Q: How does a helical binder grip a site made mostly of loops, where glycines and a few hydrophobic side chains lie among charges of both signs? The target is a bacterial phosphoserine phosphatase, the negative regulator of sigma-B.

Target: MSDPPAPRQAVIEWGWAGRALEEPSGDAHAVVECRGGAVVALLDGLGHGFEAAEASRAAIPVIEAHAGEPVDALVQRCHEALRKTRGAVMSVAWFDVLDSSLTWVGVGNVDCVLIRALRIGQSRNEAISTRGGVVGYRLPSLRVDRIAVSRGDVLVMATDGIRSTFGAGVSPHAAAQEIAESVLTGYAKGNDDAHVVVARYLGADP

Starting binder: MDREIRDLIDYARSFERQLRKFLRRLRRALRDGDLEGAREIAESLPELIEAARMLIEELEERIREVERQ

Predicted structure:
């Protein structure tokens, strides 16, 4: 059950940008801050228009209701919820403030890149792998990957309407919303729904 | 174009895009000598192929529905 009082400090700074090839968009996101962390998810419903949107949006209340559960459990719940839909691909990640980690699972072609905040002499984009499959139809073996994160590190998720090279264009010091808009403007392919979610880890206080 | 036919095309294209992306990643991993990465990609391909089989069955049913109109 979520904590009624708002947290005194946010776990993440986040933003998003998107556009539909034809309304409604088949892409959808969920971002939920809760005790101990934050979940960030991006879904891409198969097809375009109403049926794709139905698929991707059916997952949103599931993720919101179960935020804080392990990411593979969230994917399994989404799988059951999407069984009678056109299906979707998705990536979901959890920022954990207790140990400053990011765990994630990806099914299909929603790309994720972690961009490290610059400390003098360090800068590296880390692509986060996904496995093939379709939520609602067939899941791969779900492997939860885990990586350490530091304050200021930026996670960027993008649906397949965004060119996979988008990480090269990210300035990790810009506001999350500015990053999302810049990625959409500079990397949208123009032939599909496009959606970008950006989350900067703000961490627990030192 | 009939809305039902357009929907079928878009649905098939979504799968095609995923399959093409994973095959490109597999080719790149092999070309770069990243055998561990290639193995991981290849291990998920059977489930993606099974999803394609299920998609084809649904498309066949939808085509049959359009033909009955």

A: It has to fit closely against backbone while accommodating those charges. Every structure and binding outcome here is computed rather than measured.

Q: Binder Asp10 rests against target Gly47 and His48. Is predicted binding up, down or flat after Asp10 to Glu?

A: Flat. The longer acid keeps the charge and still touches target His48, which may be enough. The starting design remains the current lead.

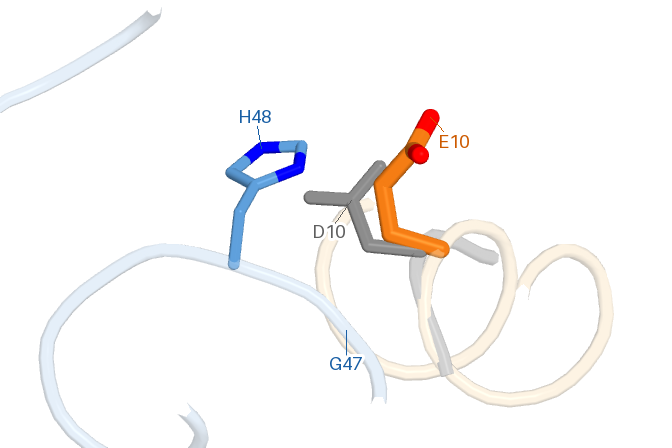
Asp10 to Glu, with the old side chain gray, the new one orange, and target Gly47 and His48 blue. These views use one predicted model apiece and draw its polar contacts as dashes; a bond that most other predictions lack is treated as absent in the text.

Q: Binder Glu50 lies against target Arg138. Is Glu50 to Ala predicted to reinforce the interaction?

A: No, it is likely left as is. Alanine still reaches that arginine, so the acid seems dispensable.

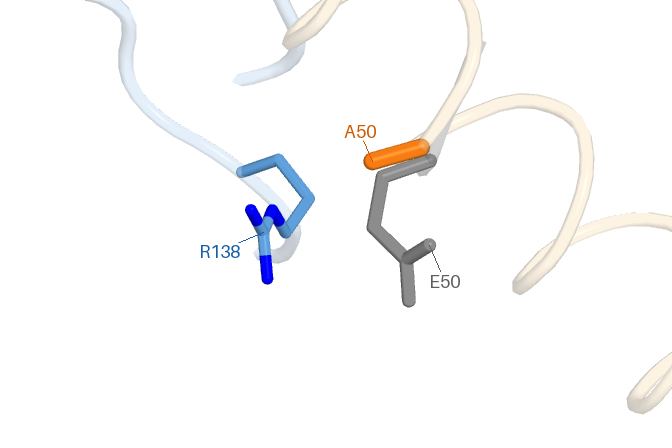
Glu50 to Ala beside target Arg138.

Q: Binder Glu43 grazes target Arg131, Ser44 touches that arginine and hydrogen-bonds to target Gly132's backbone, and Arg62 sits near target Arg86. What affinity change is expected from Glu43 to Asp, Ser44 to Ile and Arg62 to Glu?

A: A large decrease, with no reliable bound structure. Isoleucine may crowd the loop that serine bonds to, but the substitutions are not separated.

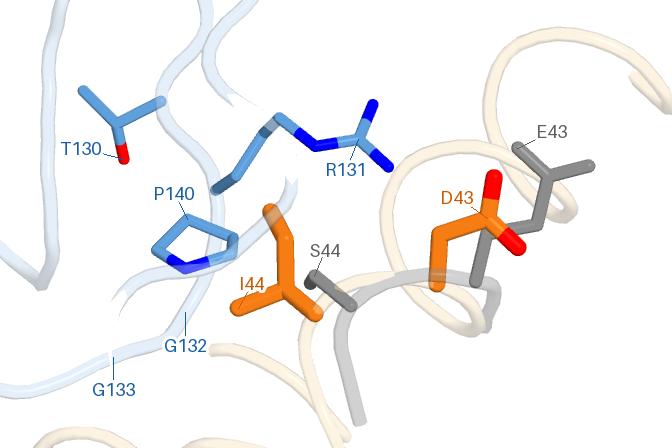
Ser44 to Ile and Glu43 to Asp, overlaid on the earlier pose near target Arg131 and Gly132.

Q: Binder Met54 touches target Tyr137 and Arg138. Would I regret ordering Met54 to Phe together with Asp10 to Glu and Glu50 to Tyr?

A: Probably; predicted binding gets far worse, and the placement is uncertain. Glu10 is tolerated alone, so suspicion falls on the added rings.

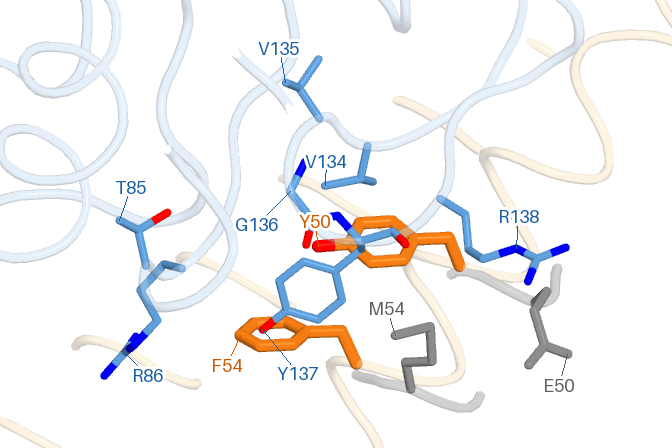
Glu50 to Tyr and Met54 to Phe, overlaid on the earlier pose near target Tyr137 and Arg138.

Q: Binder Leu48 covers target Gly132. Up, down or flat after Leu48 to Phe?

A: Predicted binding is flat. The ring covers the same glycine, and the binder shifts, perhaps absorbing the extra bulk.

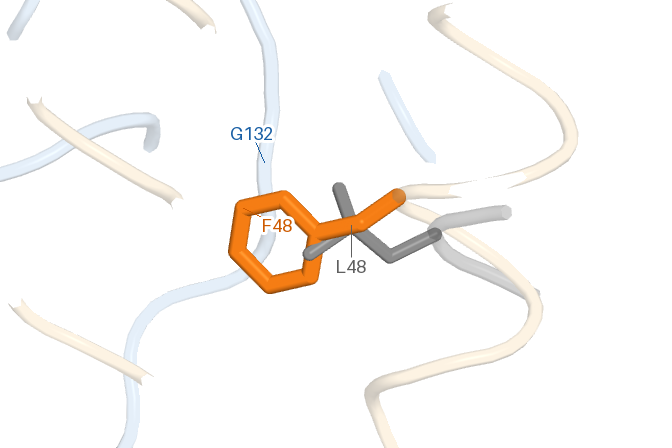
Leu48 to Phe at target Gly132, with the old binder overlaid on the new pose.

Q: Binder Asp7 is near target Glu51, Lys21 pairs with target Asp111 and Asp160, and Glu58 hydrogen-bonds to target Tyr137. Are Asp7 to Glu, Lys21 to Arg and Glu58 to Tyr likely to reinforce the interaction?

A: No, they are predicted to undermine it. Glu7 still faces a like charge, Arg21 meets target Asn109 and Asp111 but loses Asp160, and Tyr58 only brushes target Arg86 and Tyr137. Either lost polar bond could matter.

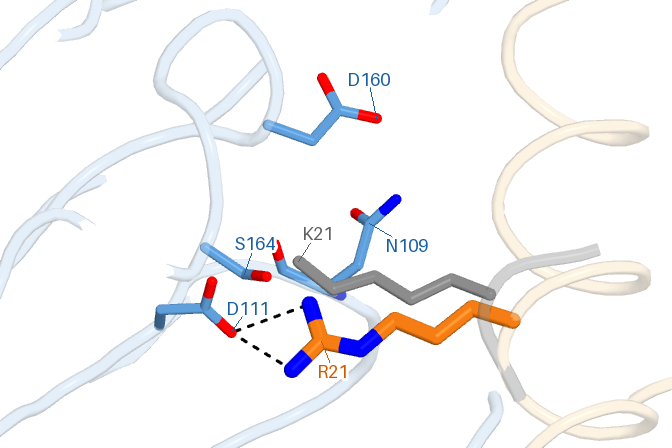
Lys21 to Arg among target Asn109, Asp111 and Asp160.

Q: Binder Tyr11 touches target Leu46 and Arg86 and hydrogen-bonds to Tyr137. What is the expected affinity change for Tyr11 to Asp?

A: A large decrease, without a dependable pose. A short, charged side chain probably cannot cover that partly hydrophobic patch.

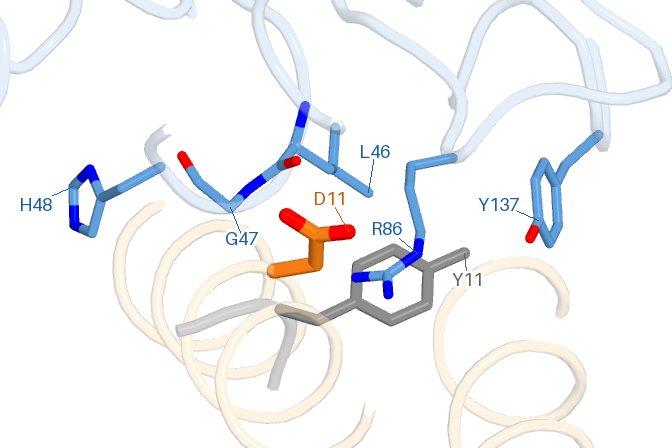
Tyr11 to Asp, overlaid on the earlier pose near target Leu46, Arg86 and Tyr137.

Q: Binder Glu40 forms a salt bridge with target Arg143. Would I regret Glu40 to Phe?

A: Not really; modelled binding is unchanged. The ring lies along target Ser129, Thr130, Arg131 and Arg143, and its backbone bonds to Arg131, perhaps offsetting the lost bridge.

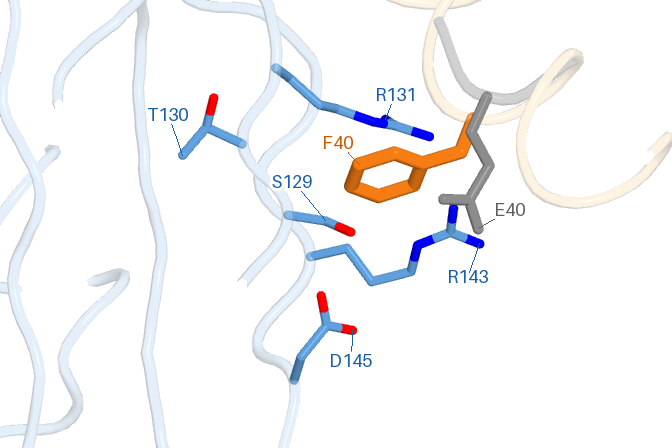
Glu40 to Phe beside target Ser129, Thr130, Arg131 and Arg143.

Q: Binder Ala51 sits against target Val134 and Arg138. Up, down or flat after Ala51 to Ser?

A: Predicted binding is far up, and this mutant becomes the current lead. Serine only grazes target Arg138, but the binder shifts. Its Asp10 pairs with target Arg86, its Tyr11 trades a hydrogen bond for packing against target Val134 and Tyr137, and its Asp7 leaves target Glu51. The gain plausibly comes from this reseating.

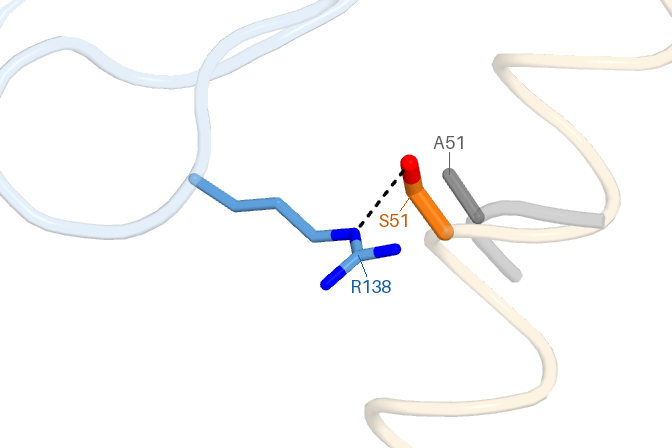
Ala51 to Ser near target Arg138, with the old binder overlaid on the new pose.

Q: Binder Phe15 now touches target Gly133, Val134 and Tyr137, while Glu47 bonds to target Arg131 and Ser141. Are Phe15 to Pro, Glu47 to Ser and Ser51 to Asp likely to reinforce the interaction?

A: No, they are predicted to undermine it severely, leaving no trustworthy pose. Proline may disrupt the first helix, though any of these could contribute.

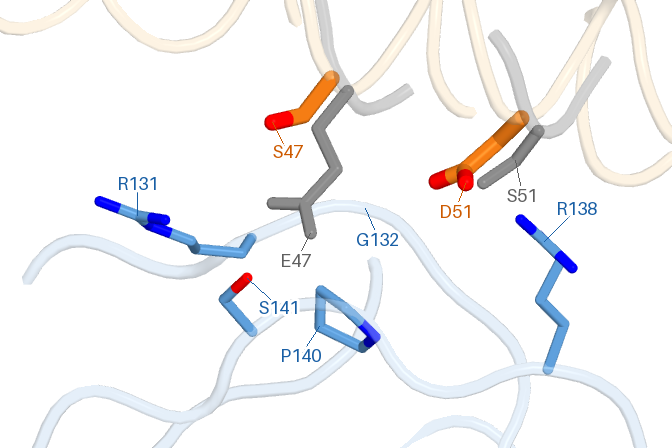
Glu47 to Ser and Ser51 to Asp, overlaid on the earlier pose near target Arg131, Arg138 and Ser141.

Q: Binder Arg6 sits near a like charge, target Arg86. What affinity change is expected for Arg6 to Glu?

A: None to speak of. Glutamate finds no steady partner, and binder Arg3 now approaches that arginine, so the repulsion may simply move.

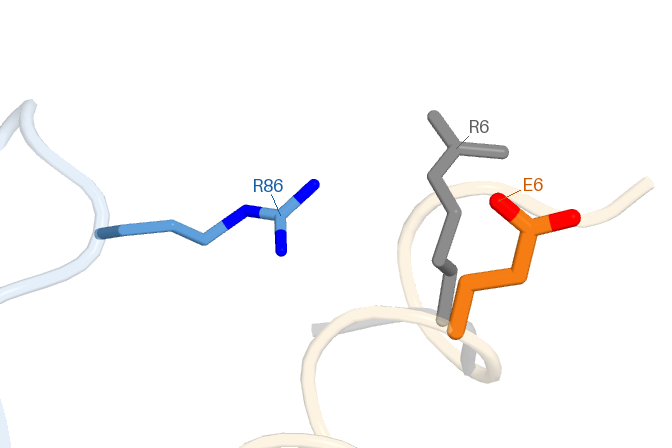
Arg6 to Glu near target Arg86.

Q: Binder Tyr11 now lies against target Leu46, Val134 and Tyr137. Would I regret Tyr11 to Phe?

A: Not really; predicted binding holds. Phenylalanine keeps those contacts, suggesting the hydroxyl adds little in this pose.

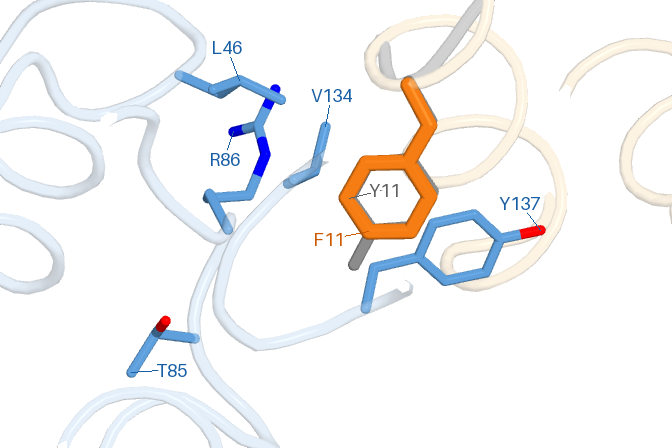
Tyr11 to Phe among target Leu46, Val134 and Tyr137.

Q: Binder Asp10 pairs with target Arg86, Lys21 pairs with target Asp111 and Asp160, and Ser51 skims target Arg138. Up, down or flat after Asp10 to Ser, Lys21 to Gln and Ser51 to Asp?

A: Far down in the prediction, with no settled placement. Losing salt bridges is a plausible cause, but Asp51 also appears in another poor mutant.

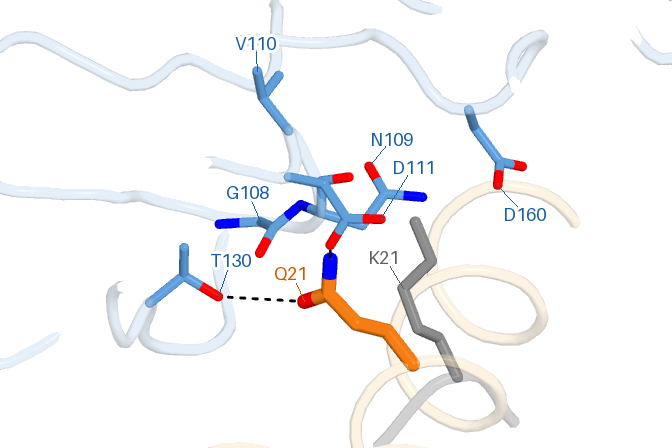
Lys21 to Gln near target Asn109, Asp111 and Asp160.

Q: Binder Leu55 leans on target Tyr137. Is Leu55 to Glu likely to reinforce the interaction?

A: No, it is predicted to weaken it greatly, and no convincing complex emerges. Burying a carboxylate against that ring is probably costly.

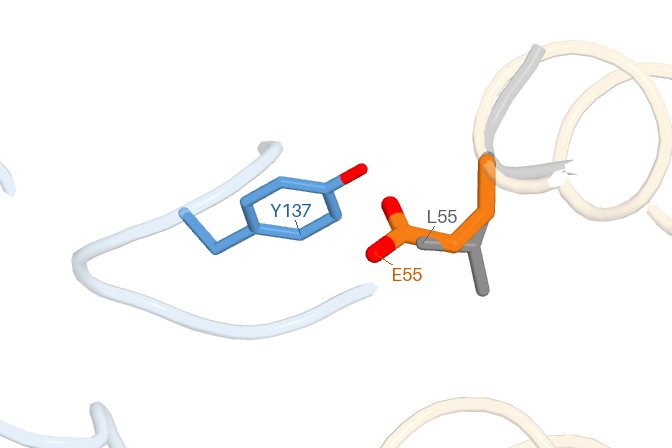
Leu55 to Glu, overlaid on the earlier pose beside target Tyr137.

Q: Binder Phe15 spans target Gly133, Val134 and Tyr137. What is the expected affinity change for Phe15 to Met?

A: Essentially none. Methionine retains only the tyrosine contact, which apparently suffices.

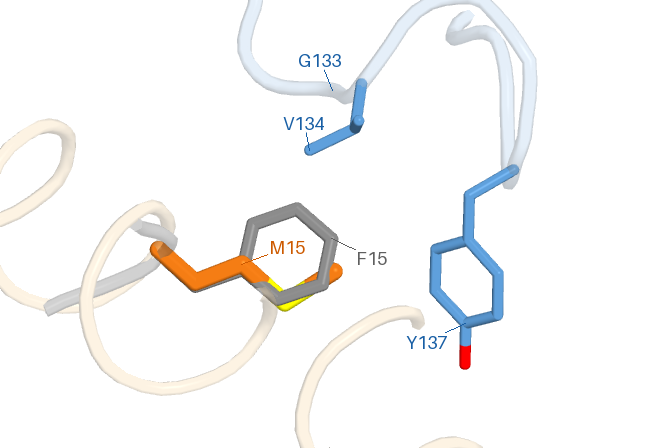
Phe15 to Met beside target Gly133, Val134 and Tyr137.

Q: Binder Phe22 covers target Arg131 and Gly132, Glu47 pairs with that arginine, and Leu55 meets target Tyr137. Would I regret Phe22 to Leu, Glu47 to Lys and Leu55 to Ala?

A: Probably; computed binding gets far worse, and the pose is unresolved. Lysine may repel target Arg131, although its effect is not isolated.

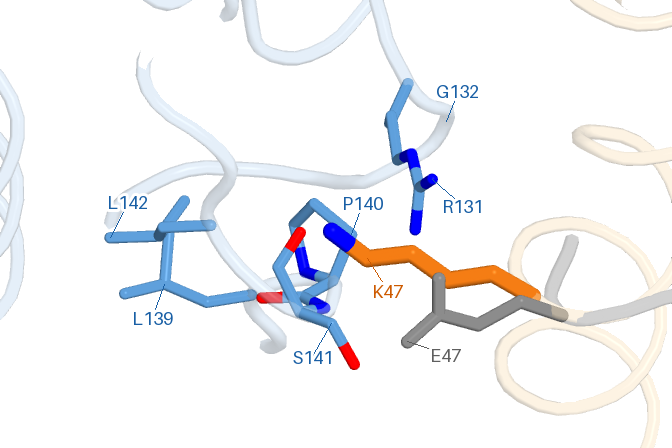
Glu47 to Lys, overlaid on the earlier pose near target Arg131, Pro140 and Ser141.

Q: Binder Asp10 pairs with target Arg86, Tyr11 covers the patch around target Leu46, and Glu58 bonds to target Tyr137. Up, down or flat after Asp10 to Glu, Tyr11 to Gln and Glu58 to Asp?

A: Predicted binding is up, and all three carry into the current lead. Glu10 touches target Gly47, and Asp58 keeps the tyrosine bond. Gln11 still meets target Leu46 and Tyr137 while hydrogen-bonding to Arg86's backbone. Being longer than aspartate and neutral may help it fit, but the credit belongs to the set.

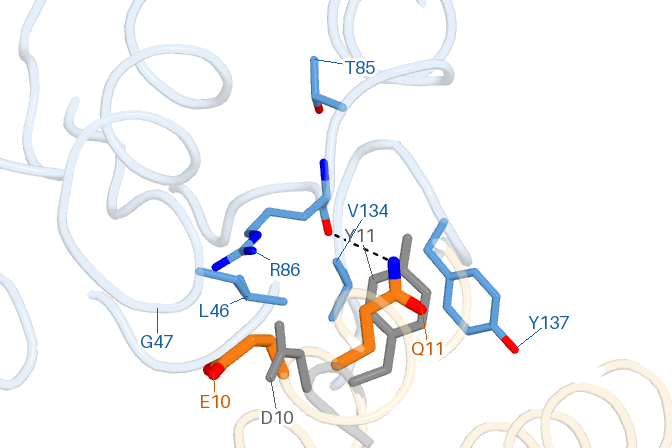
Tyr11 to Gln and Asp10 to Glu near target Leu46, Gly47, Arg86 and Tyr137.

Q: Binder Leu55 still rests on target Tyr137. Is Leu55 to Ala alone likely to reinforce the interaction?

A: Yes, it is predicted to, and this mutant becomes the current lead. Alanine still touches the tyrosine, and its backbone now hydrogen-bonds to it. A small, uncharged side chain may allow a closer approach. The earlier triple mutant containing Ala55 therefore probably suffers from its other substitutions, though the background differs.

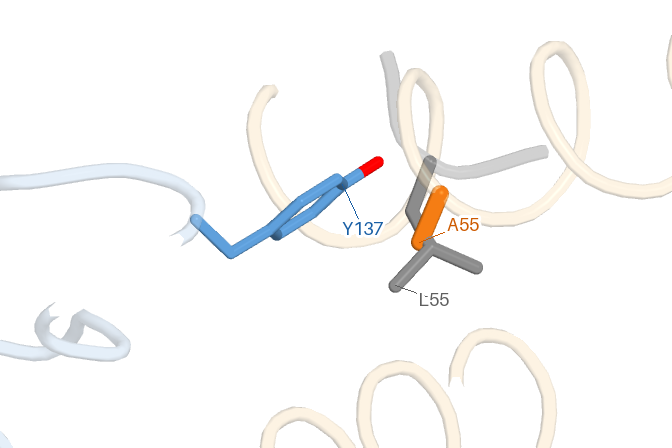
Leu55 to Ala beside target Tyr137.

Q: Which design is best overall?

A: This last one, predicted to bind far better than the start, with a confidently modelled interface. It carries Asp10 to Glu, Tyr11 to Gln, Ala51 to Ser, Leu55 to Ala and Glu58 to Asp.

Final binder: MDREIRDLIEQARSFERQLRKFLRRLRRALRDGDLEGAREIAESLPELIESARMAIEDLEERIREVERQ

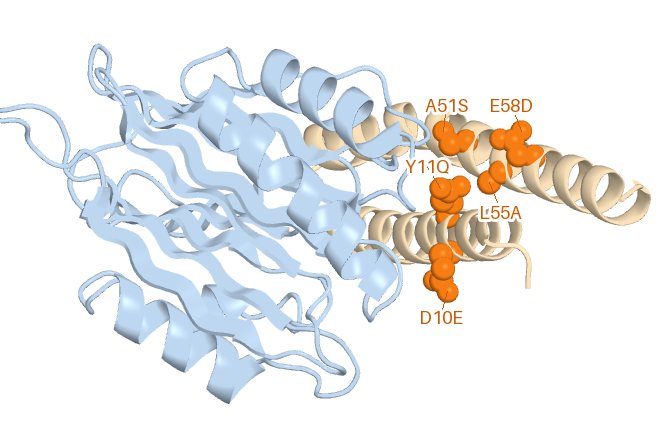
The final complex, with the target pale blue, the binder pale orange and the substituted side chains as orange spheres.

Q: What does this target want from a binder?

A: The predictions favor surrounding target Tyr137 with uncharged side chains: glutamine or an aromatic at binder position 11, phenylalanine or methionine at 15, and alanine at 55. An acid at 58 adds a hydrogen bond, and serine at 51 appears to improve the seating.

The favored design also lays binder Gln18, Phe22 and Leu48 against the target's glycine-rich loops, while binder Glu47 bonds to target Ser141. Complementary charges flank them, notably binder Lys21 between target Asp111 and Asp160.

The predictions disfavor aspartate at binder position 11 and glutamate at 55. Less certainly, since the evidence comes from combined substitutions, they argue against proline at 15, replacing Lys21, lysine at 47, aspartate at 51, and added bulk at 44, 50 or 54.